A tryptophan offers the broadest side chain at this largely helical site on the dimeric dUTPase of Terribacillus, a member of the all-alpha NTP pyrophosphatase (MazG) superfamily. Against this site, a 66-residue minibinder with two helices was mutated in successive trials. All structures were computed, and each change in binding reflects how a structure prediction model rated the interface, not a measurement.

Target sequence: MINLVELAPKQAQLDAHIIQKRGLEGQDLLLNTMFALQVEVAELANEVRFFKHWSTDQSPRIKTHKDMGLEWKEYNPTLEEYVDCIHFLLSVGNQLGVDWKLIEVPNTPMLEIPRAFGLLMLNVSSMWGAADAYSLSRSIRMKIKAIEYLEKAADLLTEIGLLLGFTEEDITAAYNAKHKVNYERQANGY

Starting design: MLSKKEFLEEFYKADEQFLEAFEQLIKAAKDSNSPETAKFLQEEYEAMKENLKVQRKALEEIFKRQ

The predicted pose of the binder on its target:
């Protein structure tokens, strides 16, 4: 499962660093971040390759394994896309002021992969609409609605990770590795 | 930094990626002989297309204003 409470402060730190390095202070980045989330969800869906490698019982294409003398995460593009989705989900929730302690995520999958992805994609597109309405009006009702869609998206993204066989340790390690790279690239500028 | 036109082009591209990925979900359900899942996904697909039309219109309005 995804440890939202642990990772969200790290994402806020990275976002603040990017904002400062890029001179983006005071800009409303919510819709841009939602857009990035949409892109990454589509890329994750494509990486899973539903028609060739999808199986509820086994998936031979994804391994986290050290036998090759390298960290398997270096050769696991699905986990990388999954973590990219986590980055943008956390960024959106932080911008919406989500209380991450109130968001519960599953420990046991209840859906098949196509249904989980279908629901995730629908909720992300619905969240965009609510976030846009909030940005235009500052309506508390639209903010609450955007947060409700985000909670469902977090649930569904967690369920997809369970279905793909990722552990919390896999996800946290991959997130932290990507966070470090992203932080260092911004700090160096070149 | 993307120009207004370049940003809209990336947005339209992302929408097409979203639609295409969802269409593959429906195809996978049909190919696996899961008619209930295919029906479920088709209904969600129609709802998602409506969401993306609203999104597209909203972005175009934003970029019409100078």
């Amino acid at each position: 499962m995804i440890n939202l409470v642990e990772l969200a402060p790290k994402q806020a730190q990275l976002d603040a660093h990017i904002i400062q390095k890029r001179g983006l202070e005071g800009q409303d980045l919510l819709l841009n971040t939602m857009f990035a989330l949409q892109v990454e969800v589509a890329e994750l869906a494509n990486e899973v390759r539903f028609f060739k490698h999808w199986s509820t019982d086994q998936s031979p294409r994804i391994k986290t394994h050290k036998d090759m003398g390298l960290e398997w995460k270096e050769y696991n593009p699905t986990l990388e896309e999954y973590v990219d989705c986590i980055h943008f989900l956390l960024s959106v929730g932080n911008q919406l002021g989500v209380d991450w302690k109130l968001i519960e995520v599953p420990n046991t999958p209840m859906l098949e992969i196509p249904r989980a992805f279908g629901l995730l994609m629908l909720n992300v597109s619905s969240m965009w609409g609510a976030a846009d309405a909030y940005s235009l009006s500052r309506s508390i009702r639209m903010k609450i609605k955007a947060i409700e869609y985000l909670e469902k998206a977090a649930d569904l993204l967690t369920e997809i990770g369970l279905l793909l066989g990722f552990t919390e340790e896999d996800i946290t390690a991959a997130y932290n590795a990507k966070h470090k790279v992203n932080y260092e690239r911004q700090a160096n500028g070149y | 930094m993307l120009s207004k036109k370049e940003f809209l082009e990336e947005f339209y591209k992302a929408d097409e990626q979203f639609l295409e990925a969802f269409e593959q979900l429906i195809k996978a359900a049909k190919d696996s002989n899961s008619p209930e899942t295919a029906k479920f996904l088709q209904e969600e697909y129609e709802a998602m297309k409506e969401n993306l039309k609203v999104q597209r219109k909203a972005l175009e309005e934003i970029f019409k204003r100078q």

At the start, the binder's first helix laid Phe7, Phe11, Phe18, Phe22 and Leu25 along a mostly nonpolar stretch of the target that included Phe35, Met121 and Phe117. The second helix ran from the target's Pro114 to that tryptophan, Trp128.

Trial 1 mutated alanine 28 to glycine, and predicted binding was improved. The alanine, in the first helix, had only grazed the target's Phe50, and the glycine made no lasting contact. Elsewhere, binder Leu25 left Phe50, while binder Ala47 settled against the target's Leu122. Losing a methyl group may have let the helices sit differently, but the contacts offered no clear explanation. Gly28 was carried forward.

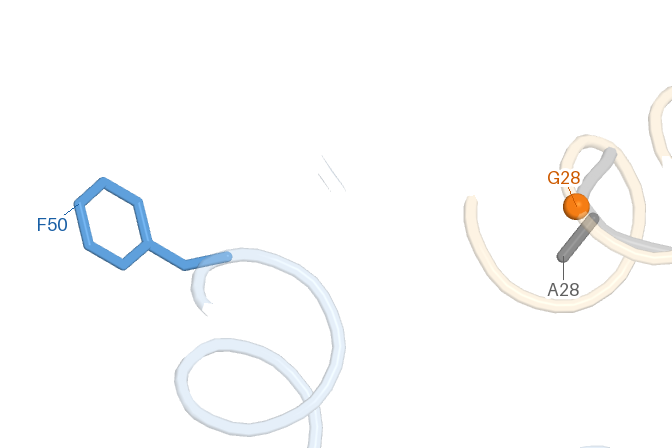
Alanine 28 to glycine beside the target's Phe50, with the old side chain in gray, the new in orange and target residues in blue. Here and below, any dashes link polar atoms that lie close in one sampled model; some don't hold up in repeat predictions, and the text doesn't count them.

In trial 2, phenylalanine 22 to leucine scored far below the best design so far. The ring, on the first helix, had covered the target's Gly118 and Met121, whereas leucine only brushed Gly118. Binder Leu25 also shifted from the target's Phe117 to Pro114. A glycine leaves a hollow on a helix surface, and the larger ring probably filled it better.

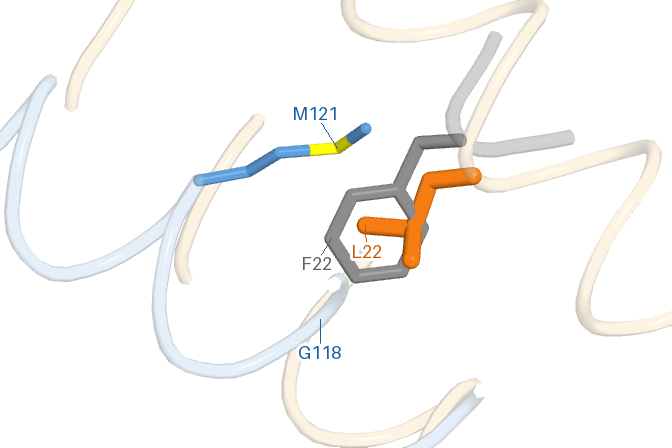
Phenylalanine 22 to leucine, with the target's Gly118 and Met121.

Trial 3 changed leucine 41 to tyrosine, which made the design much less likely to bind, by the model. Leu41, in the second helix, had rested on the target's Pro114. The variant could not be placed with confidence, so its contacts were unknown, but a long, rigid ring may have been too bulky there.

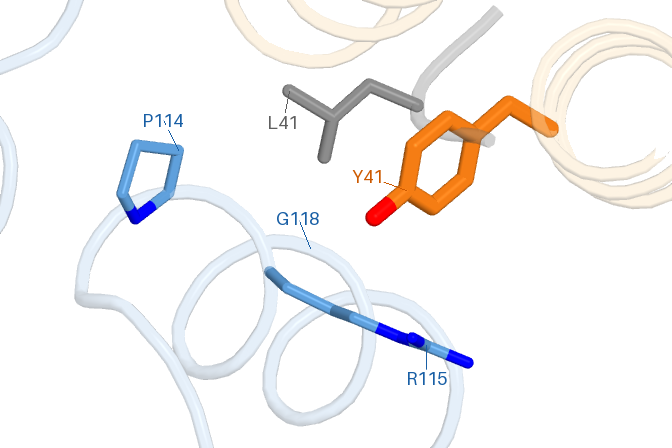
Leucine 41 to tyrosine, with the target's Pro114, Arg115 and Gly118.

Trial 4 combined methionine 48 to leucine with leucine 52 to tyrosine, and predicted binding was sharply reduced. On the second helix, Met48 had lain against the target's Met121, while Leu52 had skimmed Gln38 and Ser125. No reliable binding arrangement emerged. Losing the flexible methionine or crowding in a ring could each have been responsible.

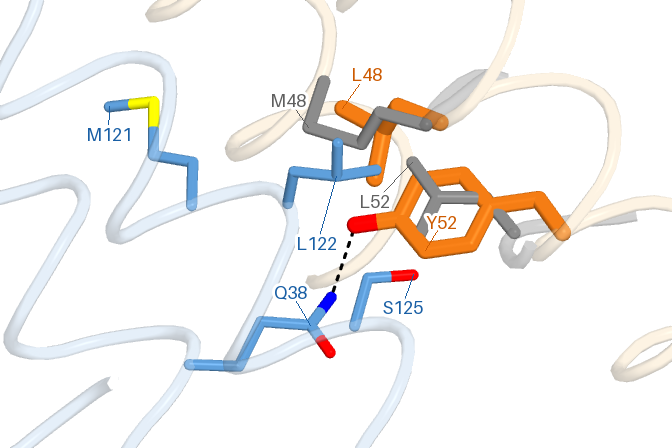
Methionine 48 to leucine and leucine 52 to tyrosine, with the target's Gln38, Met121, Leu122 and Ser125.

Trial 5 paired leucine 25 to tyrosine with leucine 52 to asparagine, and the variant scored far below the best design so far. Leu25 had made a nonpolar contact with the target's Phe117, while Leu52 had been marginal to the interface. The model was again unsure where the binder belonged, and the effects of the two mutations could not be separated.

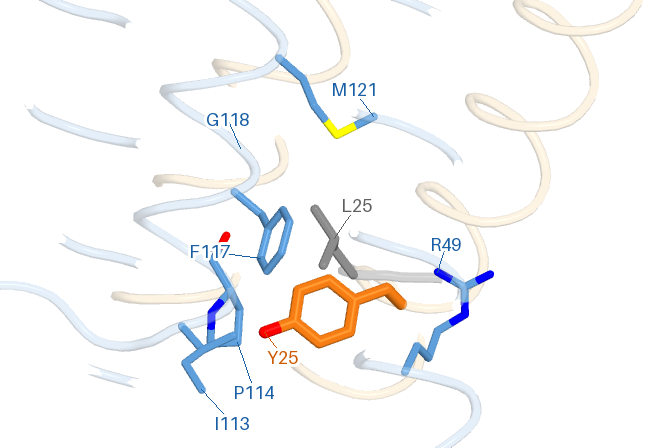
Leucine 25 to tyrosine, overlaid on the earlier design's pose, with the target's Arg49, Ile113, Pro114, Phe117, Gly118 and Met121.

In trial 6, leucine 25 to glutamine was predicted to destabilize the complex severely. This mutation alone left the binder without a dependable position. Glutamine and tyrosine both carry polar groups that are costly to bury without a partner, which suggested that the patch around the target's Phe117 suited a compact, wholly nonpolar side chain.

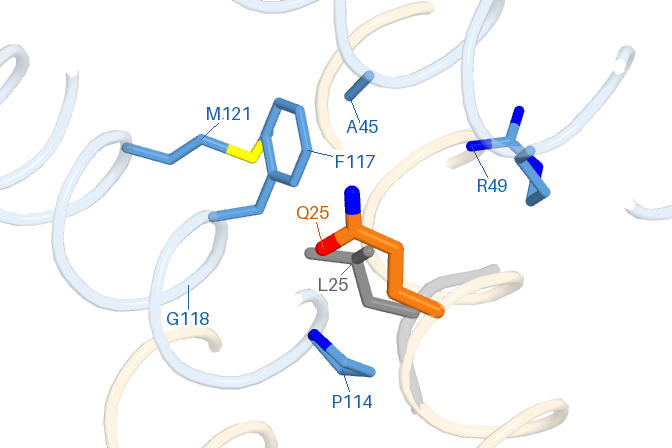
Leucine 25 to glutamine, overlaid on the earlier design's pose, with the target's Ala45, Arg49, Pro114, Phe117, Gly118 and Met121.

Trial 7 mutated isoleucine 62 to arginine, and predicted binding was greatly improved. Near the end of the second helix, isoleucine had scarcely reached the target's Leu31 and Asp132. Arginine formed a salt bridge with Asp132 and lay against the target's Leu136, apparently making use of both its charged tip and its hydrocarbon stem. Binder Ala14 also gained packing and a backbone hydrogen bond with the target's Gln38. Arg62 was kept.

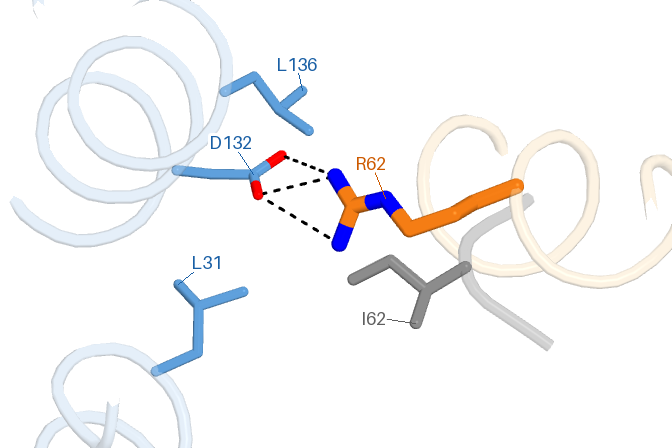
Isoleucine 62 to arginine, with the target's Leu31, Asp132 and Leu136.

In trial 8, leucine 59 to glutamine left predicted binding essentially unchanged. One helical turn from Arg62, glutamine preserved the leucine's contact with the target's Trp128 and added a hydrogen bond to Asp132. However, binder Gln55 lost its hydrogen bond to the backbone of target Ser125, and binder Ala14 no longer packed against Gln38. Gains and losses may have cancelled, and Leu59 stayed.

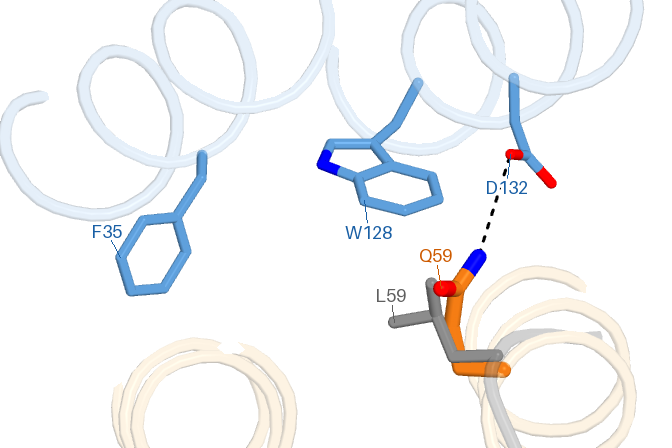
Leucine 59 to glutamine, with the target's Phe35, Trp128 and Asp132.

Trial 9 changed arginine 62 to asparagine, and the design was less likely to bind, by the model. The short, neutral amide lost the salt bridge to the target's Asp132 and hardly reached Leu136, while binder Ala14 lost its contacts with Gln38. Together with the isoleucine result, this suggested that the position benefited from length and positive charge, beyond polarity alone.

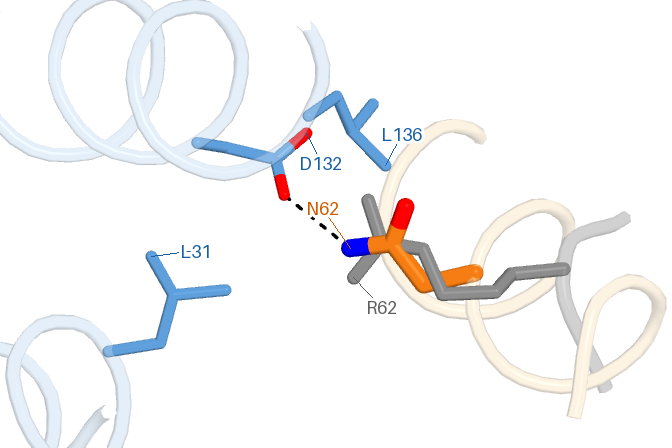
Arginine 62 to asparagine, with the target's Leu31, Asp132 and Leu136.

In trial 10, glutamate 44 to isoleucine scored about level with the best design so far. Glutamate, in the second helix, had leaned on the target's Leu119 and Leu122. Isoleucine kept both and added Gly118, but binder Ala47 slipped off Leu122. A nonpolar residue looked the better chemical match, yet it brought no net gain and was not adopted.

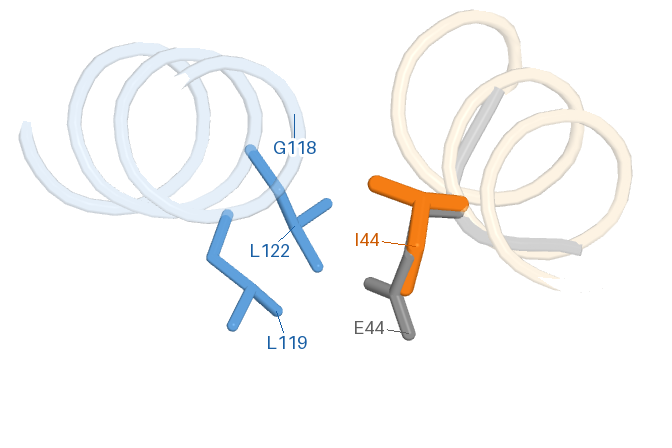
Glutamate 44 to isoleucine, with the target's Gly118, Leu119 and Leu122.

Trial 11 mutated phenylalanine 18 to isoleucine, with little change in predicted binding. The ring had spanned the target's Gln38, Val41, Ala42, Met121 and Val124, and isoleucine retained only Gln38 and Ala42. Other contacts rearranged, perhaps in compensation: binder Ala14 moved from Gln38 to the target's Phe35, Met48 reached the target's Ser125, and Gln55 hydrogen-bonded to Gln38. Phe18 was retained.

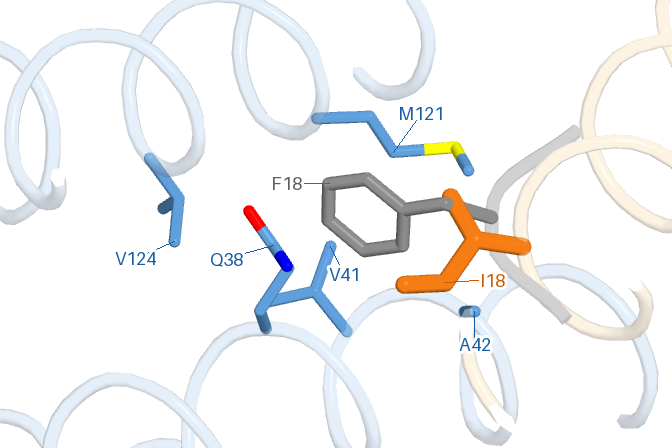
Phenylalanine 18 to isoleucine, with the target's Gln38, Val41, Ala42, Met121 and Val124.

In trial 12, glutamine 24 to tyrosine was predicted neither to stabilize nor to destabilize the complex appreciably. Glutamine had lain against the target's Arg49, whereas tyrosine made only glancing contact with Ala45, Asn46 and Val48. This first-helix position seemed to have room for a ring but no snug place for it, and Gln24 remained.

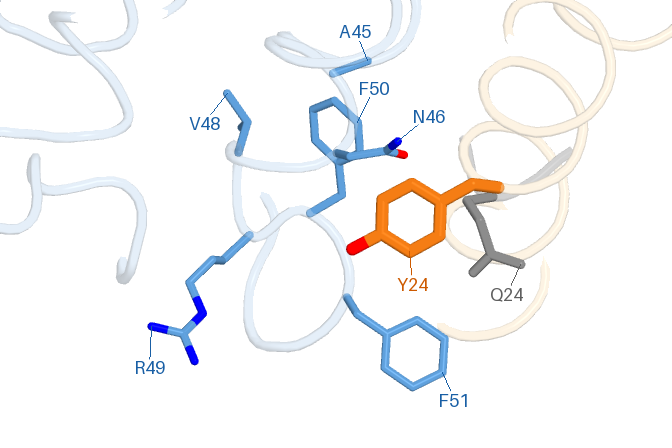
Glutamine 24 to tyrosine, with the target's Ala45, Asn46, Val48, Arg49, Phe50 and Phe51.

Trial 13 combined phenylalanine 18 to tryptophan with glutamine 24 to proline, and the variant was far less likely to bind, by the model. Tryptophan touched the same target residues as phenylalanine. Proline gave up the target's Arg49 for a faint contact with Phe50, and binder Ala14 lost hold of the target's Gln38. Proline lacks the backbone hydrogen that helix bonding requires, making it a plausible cause, but strain from the larger ring could not be excluded.

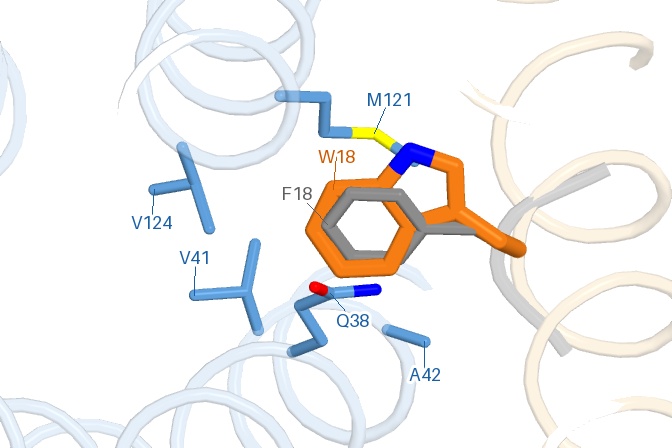
Phenylalanine 18 to tryptophan, with the target's Gln38, Val41, Ala42, Met121 and Val124.

Trial 14 repeated phenylalanine 22 to leucine, now with Arg62 present, and predicted binding was reduced. This time leucine kept the target's Met121 but lost Gly118, and binder Ala14 stopped packing on the target's Gln38. In both backgrounds, leucine appeared too small to cover everything the ring had covered.

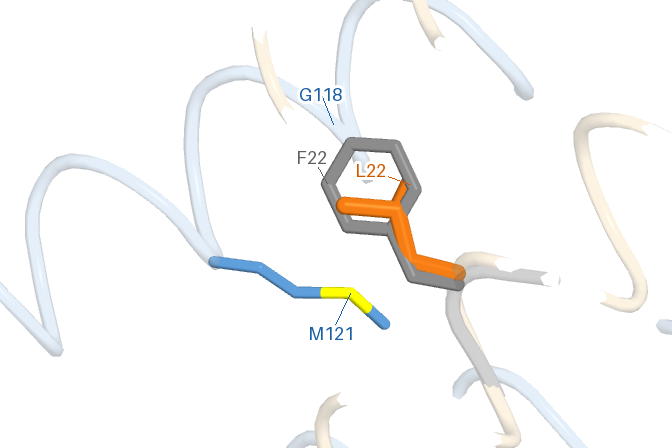
Phenylalanine 22 to leucine in the design carrying Arg62, with the target's Gly118 and Met121.

Trial 15 joined glutamate 10 to methionine with glutamate 44 to threonine, and the pair scored above the best design so far. Glu10, in the first helix, had made no stable contact, whereas methionine lay on the target's Phe35. Thr44 kept the target's Leu122 and traded Leu119 for Gly118. Binder Phe7 also reached the target's Trp128, although Ala14 lost its backbone hydrogen bond to Gln38. Both mutations removed a charge near nonpolar surface. Since isoleucine at 44 had made little difference, methionine may have contributed more, but neither mutation was tested alone. Both were kept.

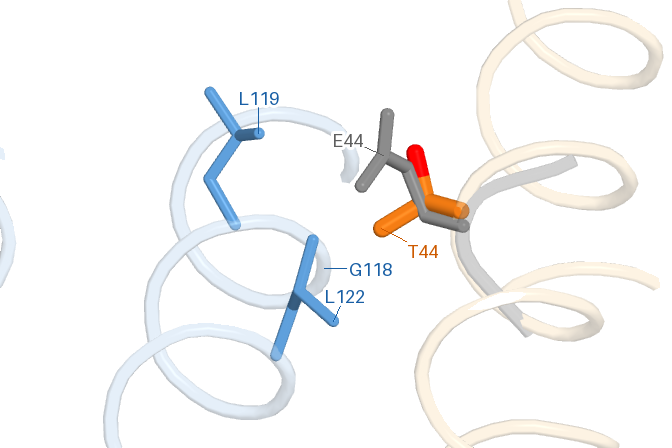
Glutamate 44 to threonine, with the target's Gly118, Leu119 and Leu122.

This design was the best overall. It carried Met10, Gly28, Thr44 and Arg62, had a confidently modelled interface, and scored far above the start.

Final design: MLSKKEFLEMFYKADEQFLEAFEQLIKGAKDSNSPETAKFLQETYEAMKENLKVQRKALEERFKRQ

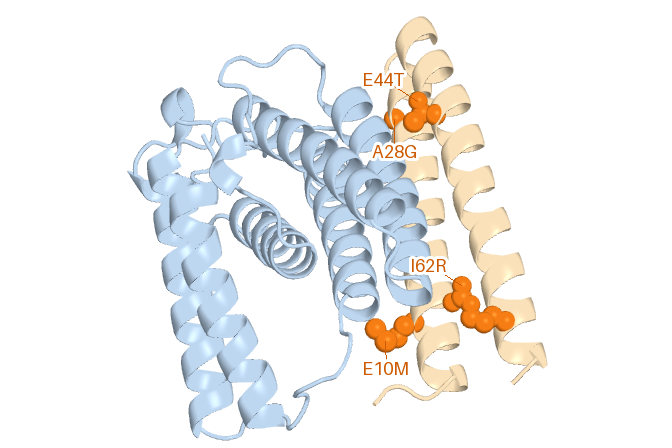
The final complex, with the target in pale blue, the binder in pale orange and side chains that differ from the start as orange spheres.

For this target, the predictions favored broad nonpolar packing with a charge pair at one end. They preferred phenylalanine at binder position 22 over the target's Gly118 and Met121, leucine at 25 against Phe117, leucine at 41 against Pro114, and arginine at 62 reaching Asp132 and Leu136. Glycine at 28 was favored for unclear reasons, and methionine at 10 with threonine at 44 as a pair. Binder Phe7 and Phe11 covered the target's Phe35 and Trp128, while Asn51 and Gln55 supplied hydrogen bonds around Ser125, though none of these was varied. Binder positions 18, 24, 44 and 59 each tolerated a substitution. The predictions argued against shrinking Phe22, placing a polar group at 25 or tyrosine at 41, and giving up the long, positive side chain at 62. Less certainly, because they came in pairs, they also disfavored leucine at 48, tyrosine at 52, tryptophan at 18 and proline within the first helix.